Point mutations in a minibinder against a quinoa cystatin domain-containing protein

The target was a cystatin domain-containing protein from Chenopodium quinoa, possibly a single domain of it, with this sequence: MSSSAQQKNIPKGRIPVDPKDPKIQEVAPWAVAEYDKEQGKHLVYVRTLKAEREDMCGSTRYFIDLEASDDCKINKYYAQVLEIVCQTPTKKLEEFKQQGNAPIPVAN

Its binding site lay across a stretch of beta sheet and the neighbouring loops, and faced an 81-residue helical minibinder that started as: QSRKEIAKELLEEAYKIFKKYVSPKLAEENKIYIYELPEGDEEAKEYGILLAESNYKYLVRKGMSEEDKKEFEKIIEKLKQ

Folding the sequences together gives this model.
């Protein structure tokens, strides 16, 4: 009798992902909506600034810098999401925190 | 005329309404957002809509006049075109 679900650490670090990648455009707004439900706020996803992923056996972790509007003030947030194949729910919000106010939301 | 320029003009019109209801600090921050729209046409349109809708929801909670509410809604409709 052996465990077939062994997890391996992938030695490669975080891999950059295009903020416009369809998976990021799915995961980032999901993270904002999930945090919004947990906190009872009125957040509106604006855009992803930077994204990375870490591939593991049977799962992928996403590291996302994003902007969302909180009562007309655009703030920067960090979201960390674990997506696990063959589980319900498929996604878990591991971390969501405000990092600082976005001084200029669209320009560098 | 580019979609970015169209979005900027519409957001400036909405801003004239917005600033009537918010603190000077929040108004100044939101004025900056208008000047820093994304460079791509579709991105600028999407960002403009999101900004306007967020402001609209906030202003409805603050109690916009019916005249201002109708004007803001018309601007959002134009942004979506």
């Amino acid at each position: 009798m052996s465990s077939s679900a062994q997890q391996k650490n992938i030695p490669k670090g975080r891999i950059p992902v295009d903020p416009k990648d369809p998976k990021i455009q799915e995961v980032a707004p999901w993270a904002v909506a999930e945090y919004d439900k947990e906190q009872g706020k009125h957040l509106v996803y604006v855009r992803t600034l930077k994204a990375e992923r870490e591939d593991m056996c049977g799962s992928t972790r996403y590291f996302i810098d994003l902007e969302a509007s909180d009562d007309c003030k655009i703030n920067k947030y960090y979201a960390q999401v674990l997506e696990i194949v063959c589980q319900t729910p498929t996604k878990k919000l591991e971390e969501f925190k405000q990092q600082g106010n976005a001084p200029i939301p669209v320009a560098n | 005329q580019s979609r970015k320029e169209i979005a900027k003009e519409l957001l400036e019109e909405a801003y004239k309404i917005f600033k009537k209801y918010v603190s000077p600090k929040l108004a100044e921050e939101n004025k900056i957002y208008i000047y820093e729209l994304p460079e791509g046409d579709e991105e600028a349109k999407e960002y403009g809509i999101l900004l306007a809708e967020s402001n609209y929801k906030y202003l409805v909670r603050k109690g916009m006049s019916e005249e201002d509410k109708k004007e803001f809604e018309k601007i959002i409709e134009k942004l979506k075109q």

The site included target residues V44, V46, R47, S69, K73 and I74 on strands, and K20, H42, D71 and C72 in loops. All structures and binding outcomes here were predicted by computer, and none was measured.

The first design carried N55Y, in the binder's third helix, where the asparagine had rested against target C72. Predicted affinity fell sharply, and the binder could no longer be placed reliably on the target. A tyrosine ring probably needed more room than the space beside C72 offered. The starting sequence remained the working design.

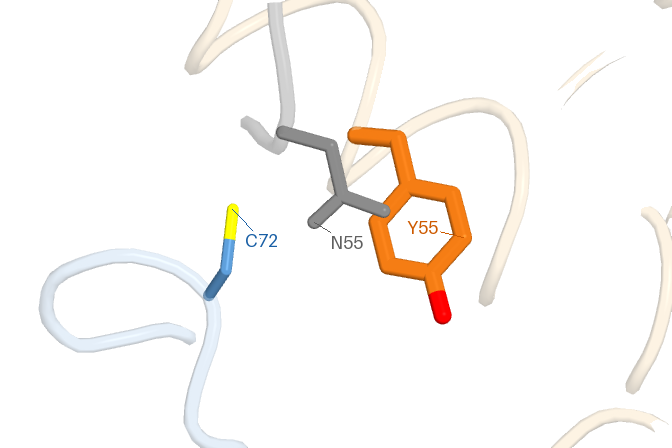
N55Y beside target C72, with the old side chain in gray, the new one in orange and the target in blue. Dashes in these pictures mark polar contacts in a single prediction; the text counts only contacts that most of the models share.

F18Y added a hydroxyl to a phenylalanine in the first helix that also touched target C72. This design was predicted to bind much more weakly and was set aside. No dependable model of the complex emerged, but the hydroxyl may have crowded its neighbours or been buried without a hydrogen-bonding partner.

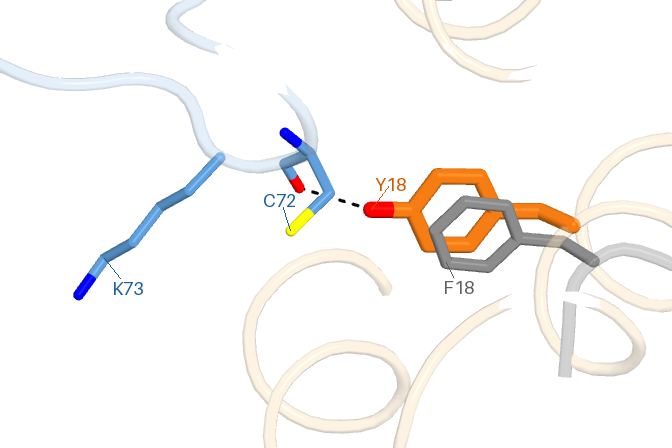
F18Y with target C72 and K73.

Y33P replaced a tyrosine in the second helix that lay against target I74 and hydrogen-bonded to its backbone. Predicted affinity dropped steeply, leaving the binding mode uncertain. Proline cannot reach as far as tyrosine and lacks the backbone NH that helps hold a helix together, so it may have both removed packing and distorted the binder. The tyrosine was retained.

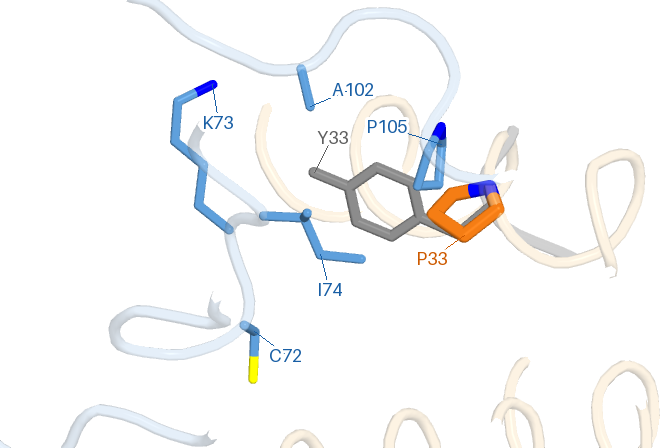
Y33P laid onto the earlier design's pose, with target C72, K73, I74, A102 and P105.

S54A removed the hydroxyl from a third-helix serine that touched target V44 and hydrogen-bonded to target S69. The design was predicted to bind more tightly. Alanine kept the V44 contact and gave up the hydrogen bond. That bond was probably worth little, and a methyl group may have suited both the nonpolar valine and the binder's helix better. S54A entered the working design.

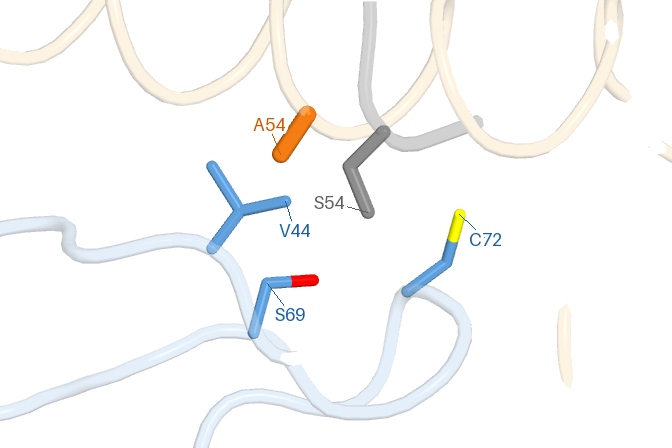
S54A with target V44, S69 and C72.

L26R put a long, positively charged side chain in the second helix, where leucine had leaned on target C72. Predicted affinity fell, and the mutation was dropped. Arginine still touched C72 and added a hydrogen bond to the backbone of target D71. The new bond apparently did not repay the cost of replacing a nonpolar side chain with one that prefers water.

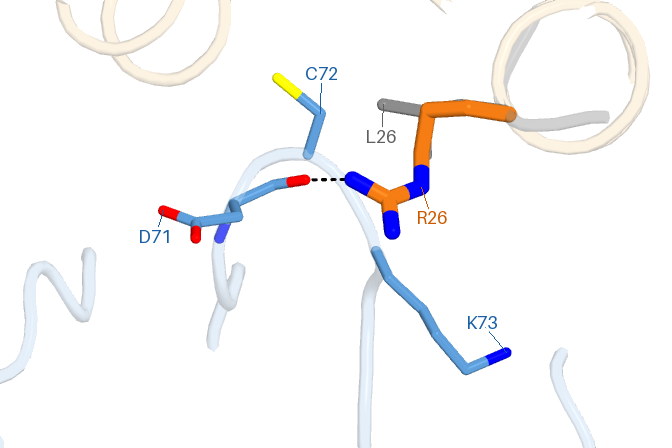
L26R with target D71, C72 and K73.

N30F exchanged a second-helix asparagine, hydrogen-bonded to the backbone of target C72, for phenylalanine. The design was predicted to bind far more weakly and had no well-defined position on the target. The ring could not make the amide's hydrogen bond and was probably too bulky to sit so near the target's main chain. Asparagine stayed.

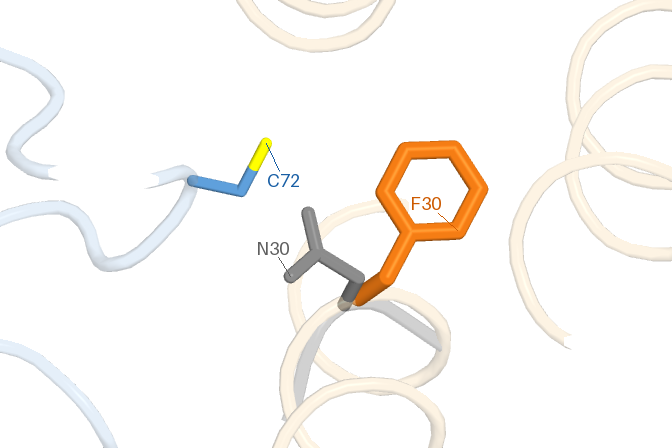
N30F beside target C72.

Y35E changed a second-helix tyrosine that had no consistent contact with the target. Predicted affinity rose. The glutamate made no lasting contact either, so the interface did not explain the gain, which may have come from an effect on the binder's own helix or surface charge. Y35E joined S54A in the working design.

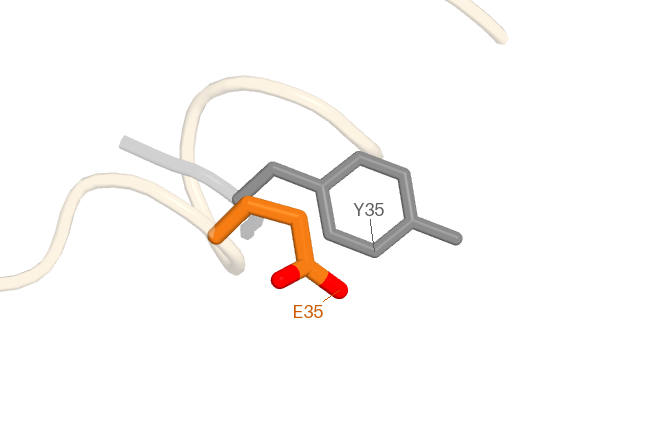
Y35E, with no target residue near enough to be drawn.

R61Q removed the charge from a third-helix arginine that lay against target H42 and formed a salt bridge with target D71. Predicted affinity fell a long way. Glutamine held on to neither residue, which suggested that arginine's length and positive charge were both useful for reaching these loops. The mutation was discarded.

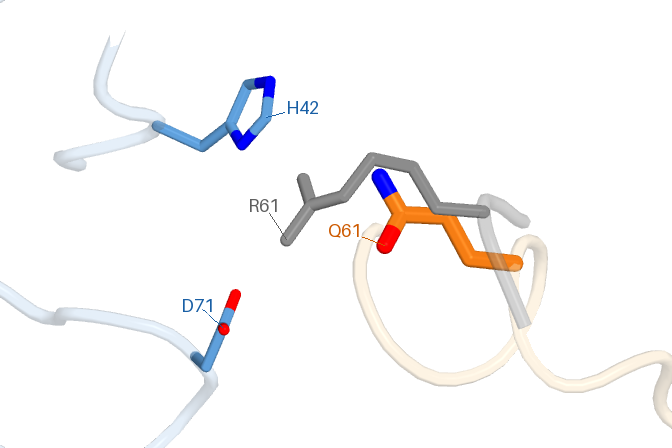
R61Q with target H42 and D71.

L26E placed an acid where the working design's leucine touched target C72 and K73. This design was predicted to bind much more weakly. Glutamate still met C72, but binder E29 lost its salt bridge with K73 and binder N55 came away from C72. As with arginine, a charge seemed poorly suited to this position, and a negative one may also have been repelled by target D71. Leucine was kept.

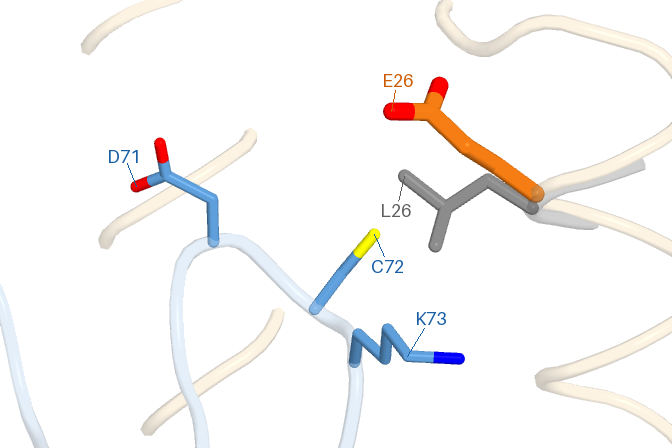
L26E with target D71, C72 and K73.

Y58L substituted leucine for a third-helix tyrosine that lay across target D71 and C72. Predicted affinity fell heavily, and no trustworthy arrangement of the complex was found. The shorter, branched side chain may have been unable to reach along the loop, and it offered nothing polar to the aspartate. The working design was unchanged.

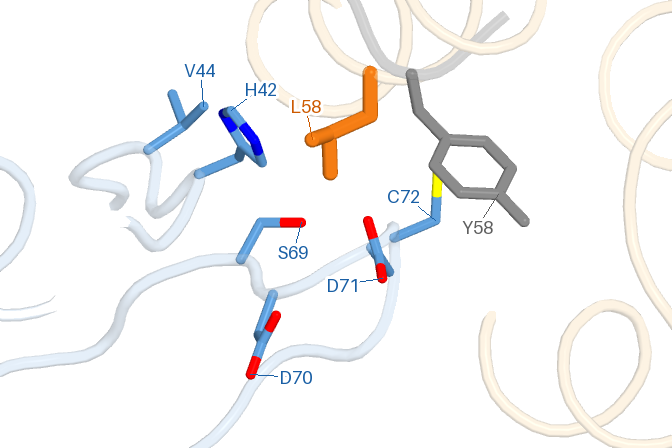
Y58L with target H42, V44, S69, D70, D71 and C72.

L50N introduced a small amide in the third helix, where leucine had made a nonpolar contact with target V46. The design was predicted to bind far more tightly. Asparagine stayed against V46 and also hydrogen-bonded to its backbone. The likely reason was that it satisfied an exposed main-chain group on the target strand while filling much the same space as leucine. L50N was carried forward with S54A and Y35E.

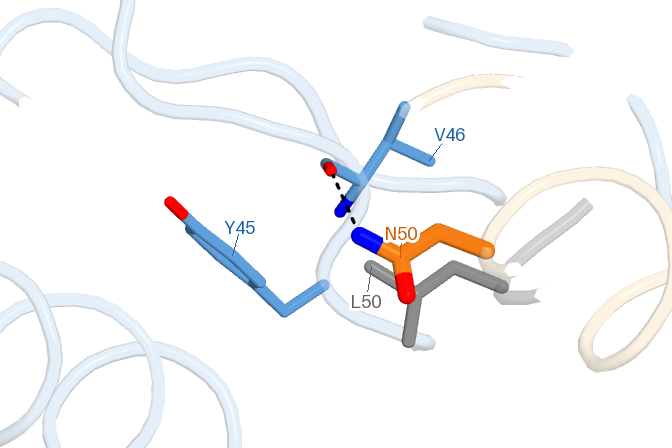
L50N with target Y45 and V46.

Y58K put lysine in place of the tyrosine covering target D71 and C72. Predicted affinity was about the same. Lysine touched both residues and formed a salt bridge with D71, while binder N50 gained a contact with target Y45 and binder R61 a hydrogen bond to target H42. Unlike leucine, lysine seemed to have the reach and polarity to stand in for the ring. The extra contacts brought no clear gain, however, and tyrosine stayed.

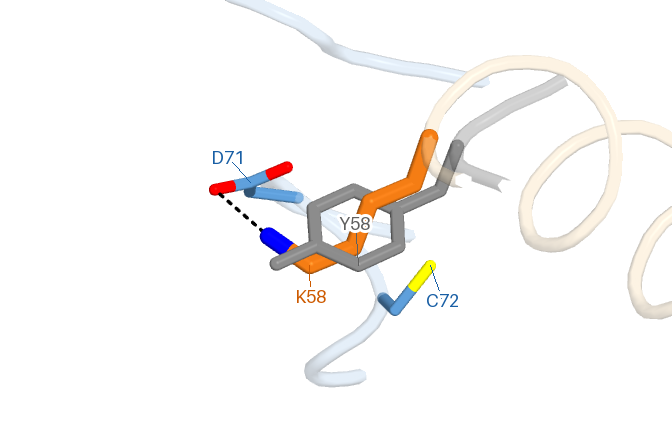
Y58K with target D71 and C72.

N50W swapped tryptophan for the asparagine that touched target V46 and bonded to its backbone. The design was predicted to bind far more weakly. Tryptophan settled against target Y45 and lost both interactions with V46. Taken with the leucine result, this suggested that the position rewarded a compact partner for the backbone more than added nonpolar surface. N50 remained in the working design.

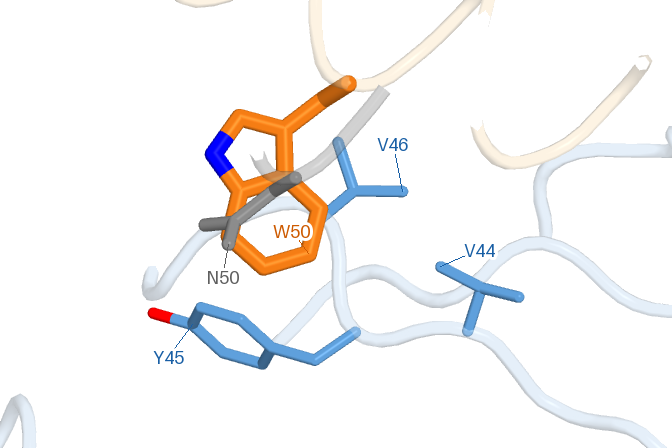
N50W with target V44, Y45 and V46.

N30Y put tyrosine where the second-helix asparagine bonded to the backbone of target C72. Predicted affinity fell, and the mutation was not adopted. Tyrosine made no persistent contact with the target, so its hydroxyl did not take over the amide's role. As with phenylalanine, an aromatic ring probably fitted badly in a space suited to a short polar side chain.

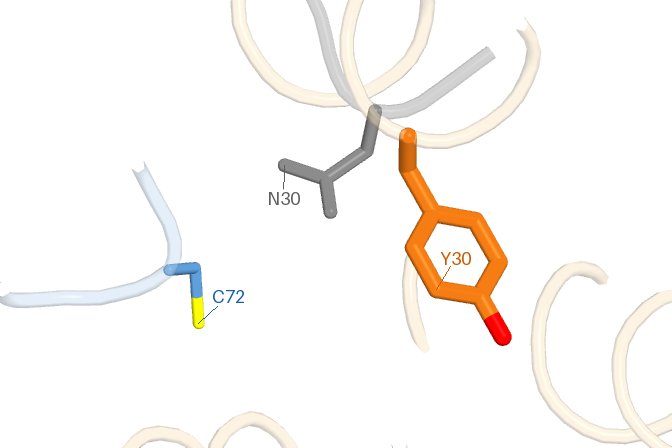
N30Y beside target C72.

Y47V shortened a third-helix side chain that rested on target V46 and R47. This design was predicted to bind more weakly. Valine reached only R47, and binder Y33 lost its hydrogen bond to the backbone of target I74. The larger ring probably covered V46 and helped hold the neighbouring helix in position against the sheet. Tyrosine was retained.

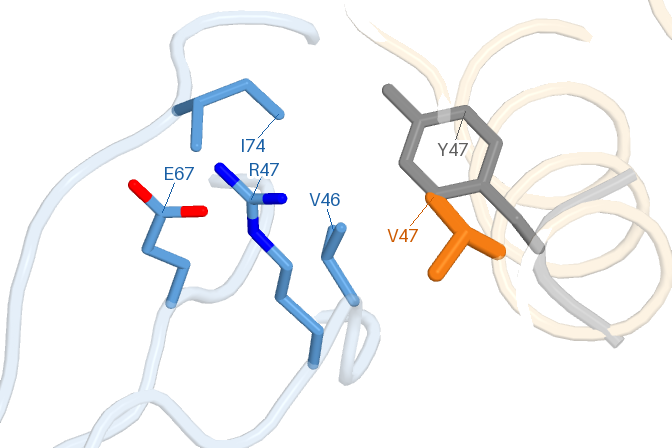
Y47V with target V46, R47, E67 and I74.

P38F replaced a proline in a binder loop that, in the working design, only grazed target R47. Predicted affinity was essentially unchanged, and proline stayed. Phenylalanine found no regular partner, but contacts shifted elsewhere. Binder Y33 moved against target V46 and E67 and hydrogen-bonded to E67, while losing its bond to the target I74 backbone. Binder N30 lost its bond to target C72, and binder E43 its salt bridge with target K20. Gains and losses may have cancelled, implying that these polar links could be traded for others.

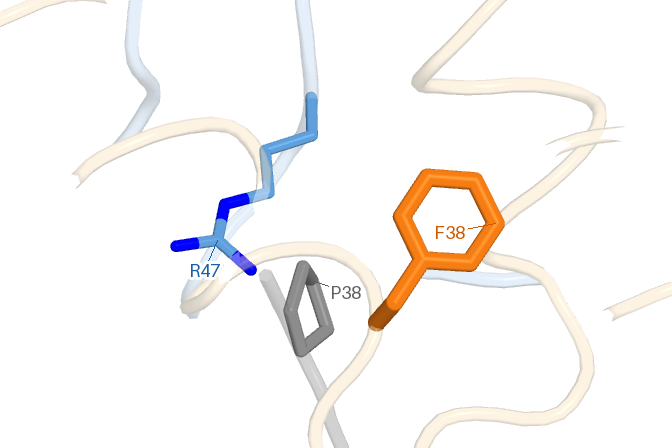
P38F beside target R47.

E46I put isoleucine in place of a third-helix glutamate that just brushed target Q25. The design was predicted to bind about as tightly as before and was not taken forward. Isoleucine did not engage the target consistently, so the position probably lay too far toward the rim of the interface for this change to matter.

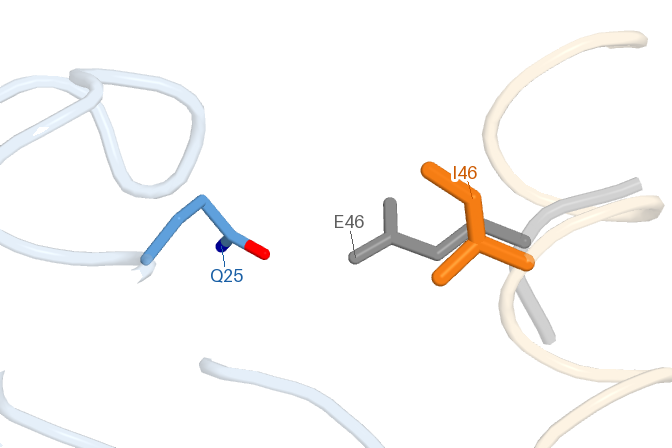
E46I beside target Q25.

The best design overall combined Y35E, L50N and S54A, and was predicted to bind far more tightly than the starting binder. Its complex was modelled with confidence, and its sequence was: QSRKEIAKELLEEAYKIFKKYVSPKLAEENKIYIEELPEGDEEAKEYGINLAEANYKYLVRKGMSEEDKKEFEKIIEKLKQ

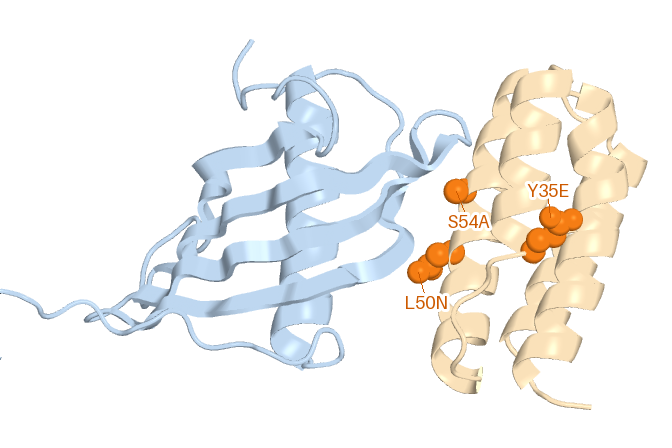
The whole final complex, with the target in pale blue, the binder in pale orange and the side chains of E35, N50 and A54 as orange spheres.

Along the target's sheet, the predictions favored a compact hydrogen-bonding side chain at binder position 50, where asparagine met the backbone of target V46 and gave the largest predicted gain. They also favored a small nonpolar alanine at 54 against target V44, and tyrosines at 47 and 33, the former over target V46 and R47 and the latter over target I74. Glutamate was preferred to tyrosine at binder position 35, for reasons the contacts did not show.

Around target C72, the predictions favored a close fit from the binder's nonpolar F18 and L26 and its small amides N30 and N55. Target D71 was best met by long side chains with polar ends, namely arginine at binder position 61 and tyrosine or lysine at 58. The binder changes they disfavored were aromatic rings at 30, 50 or 55, an added hydroxyl at 18, either charge at 26, proline at 33, and shorter side chains at 47, 58 or 61.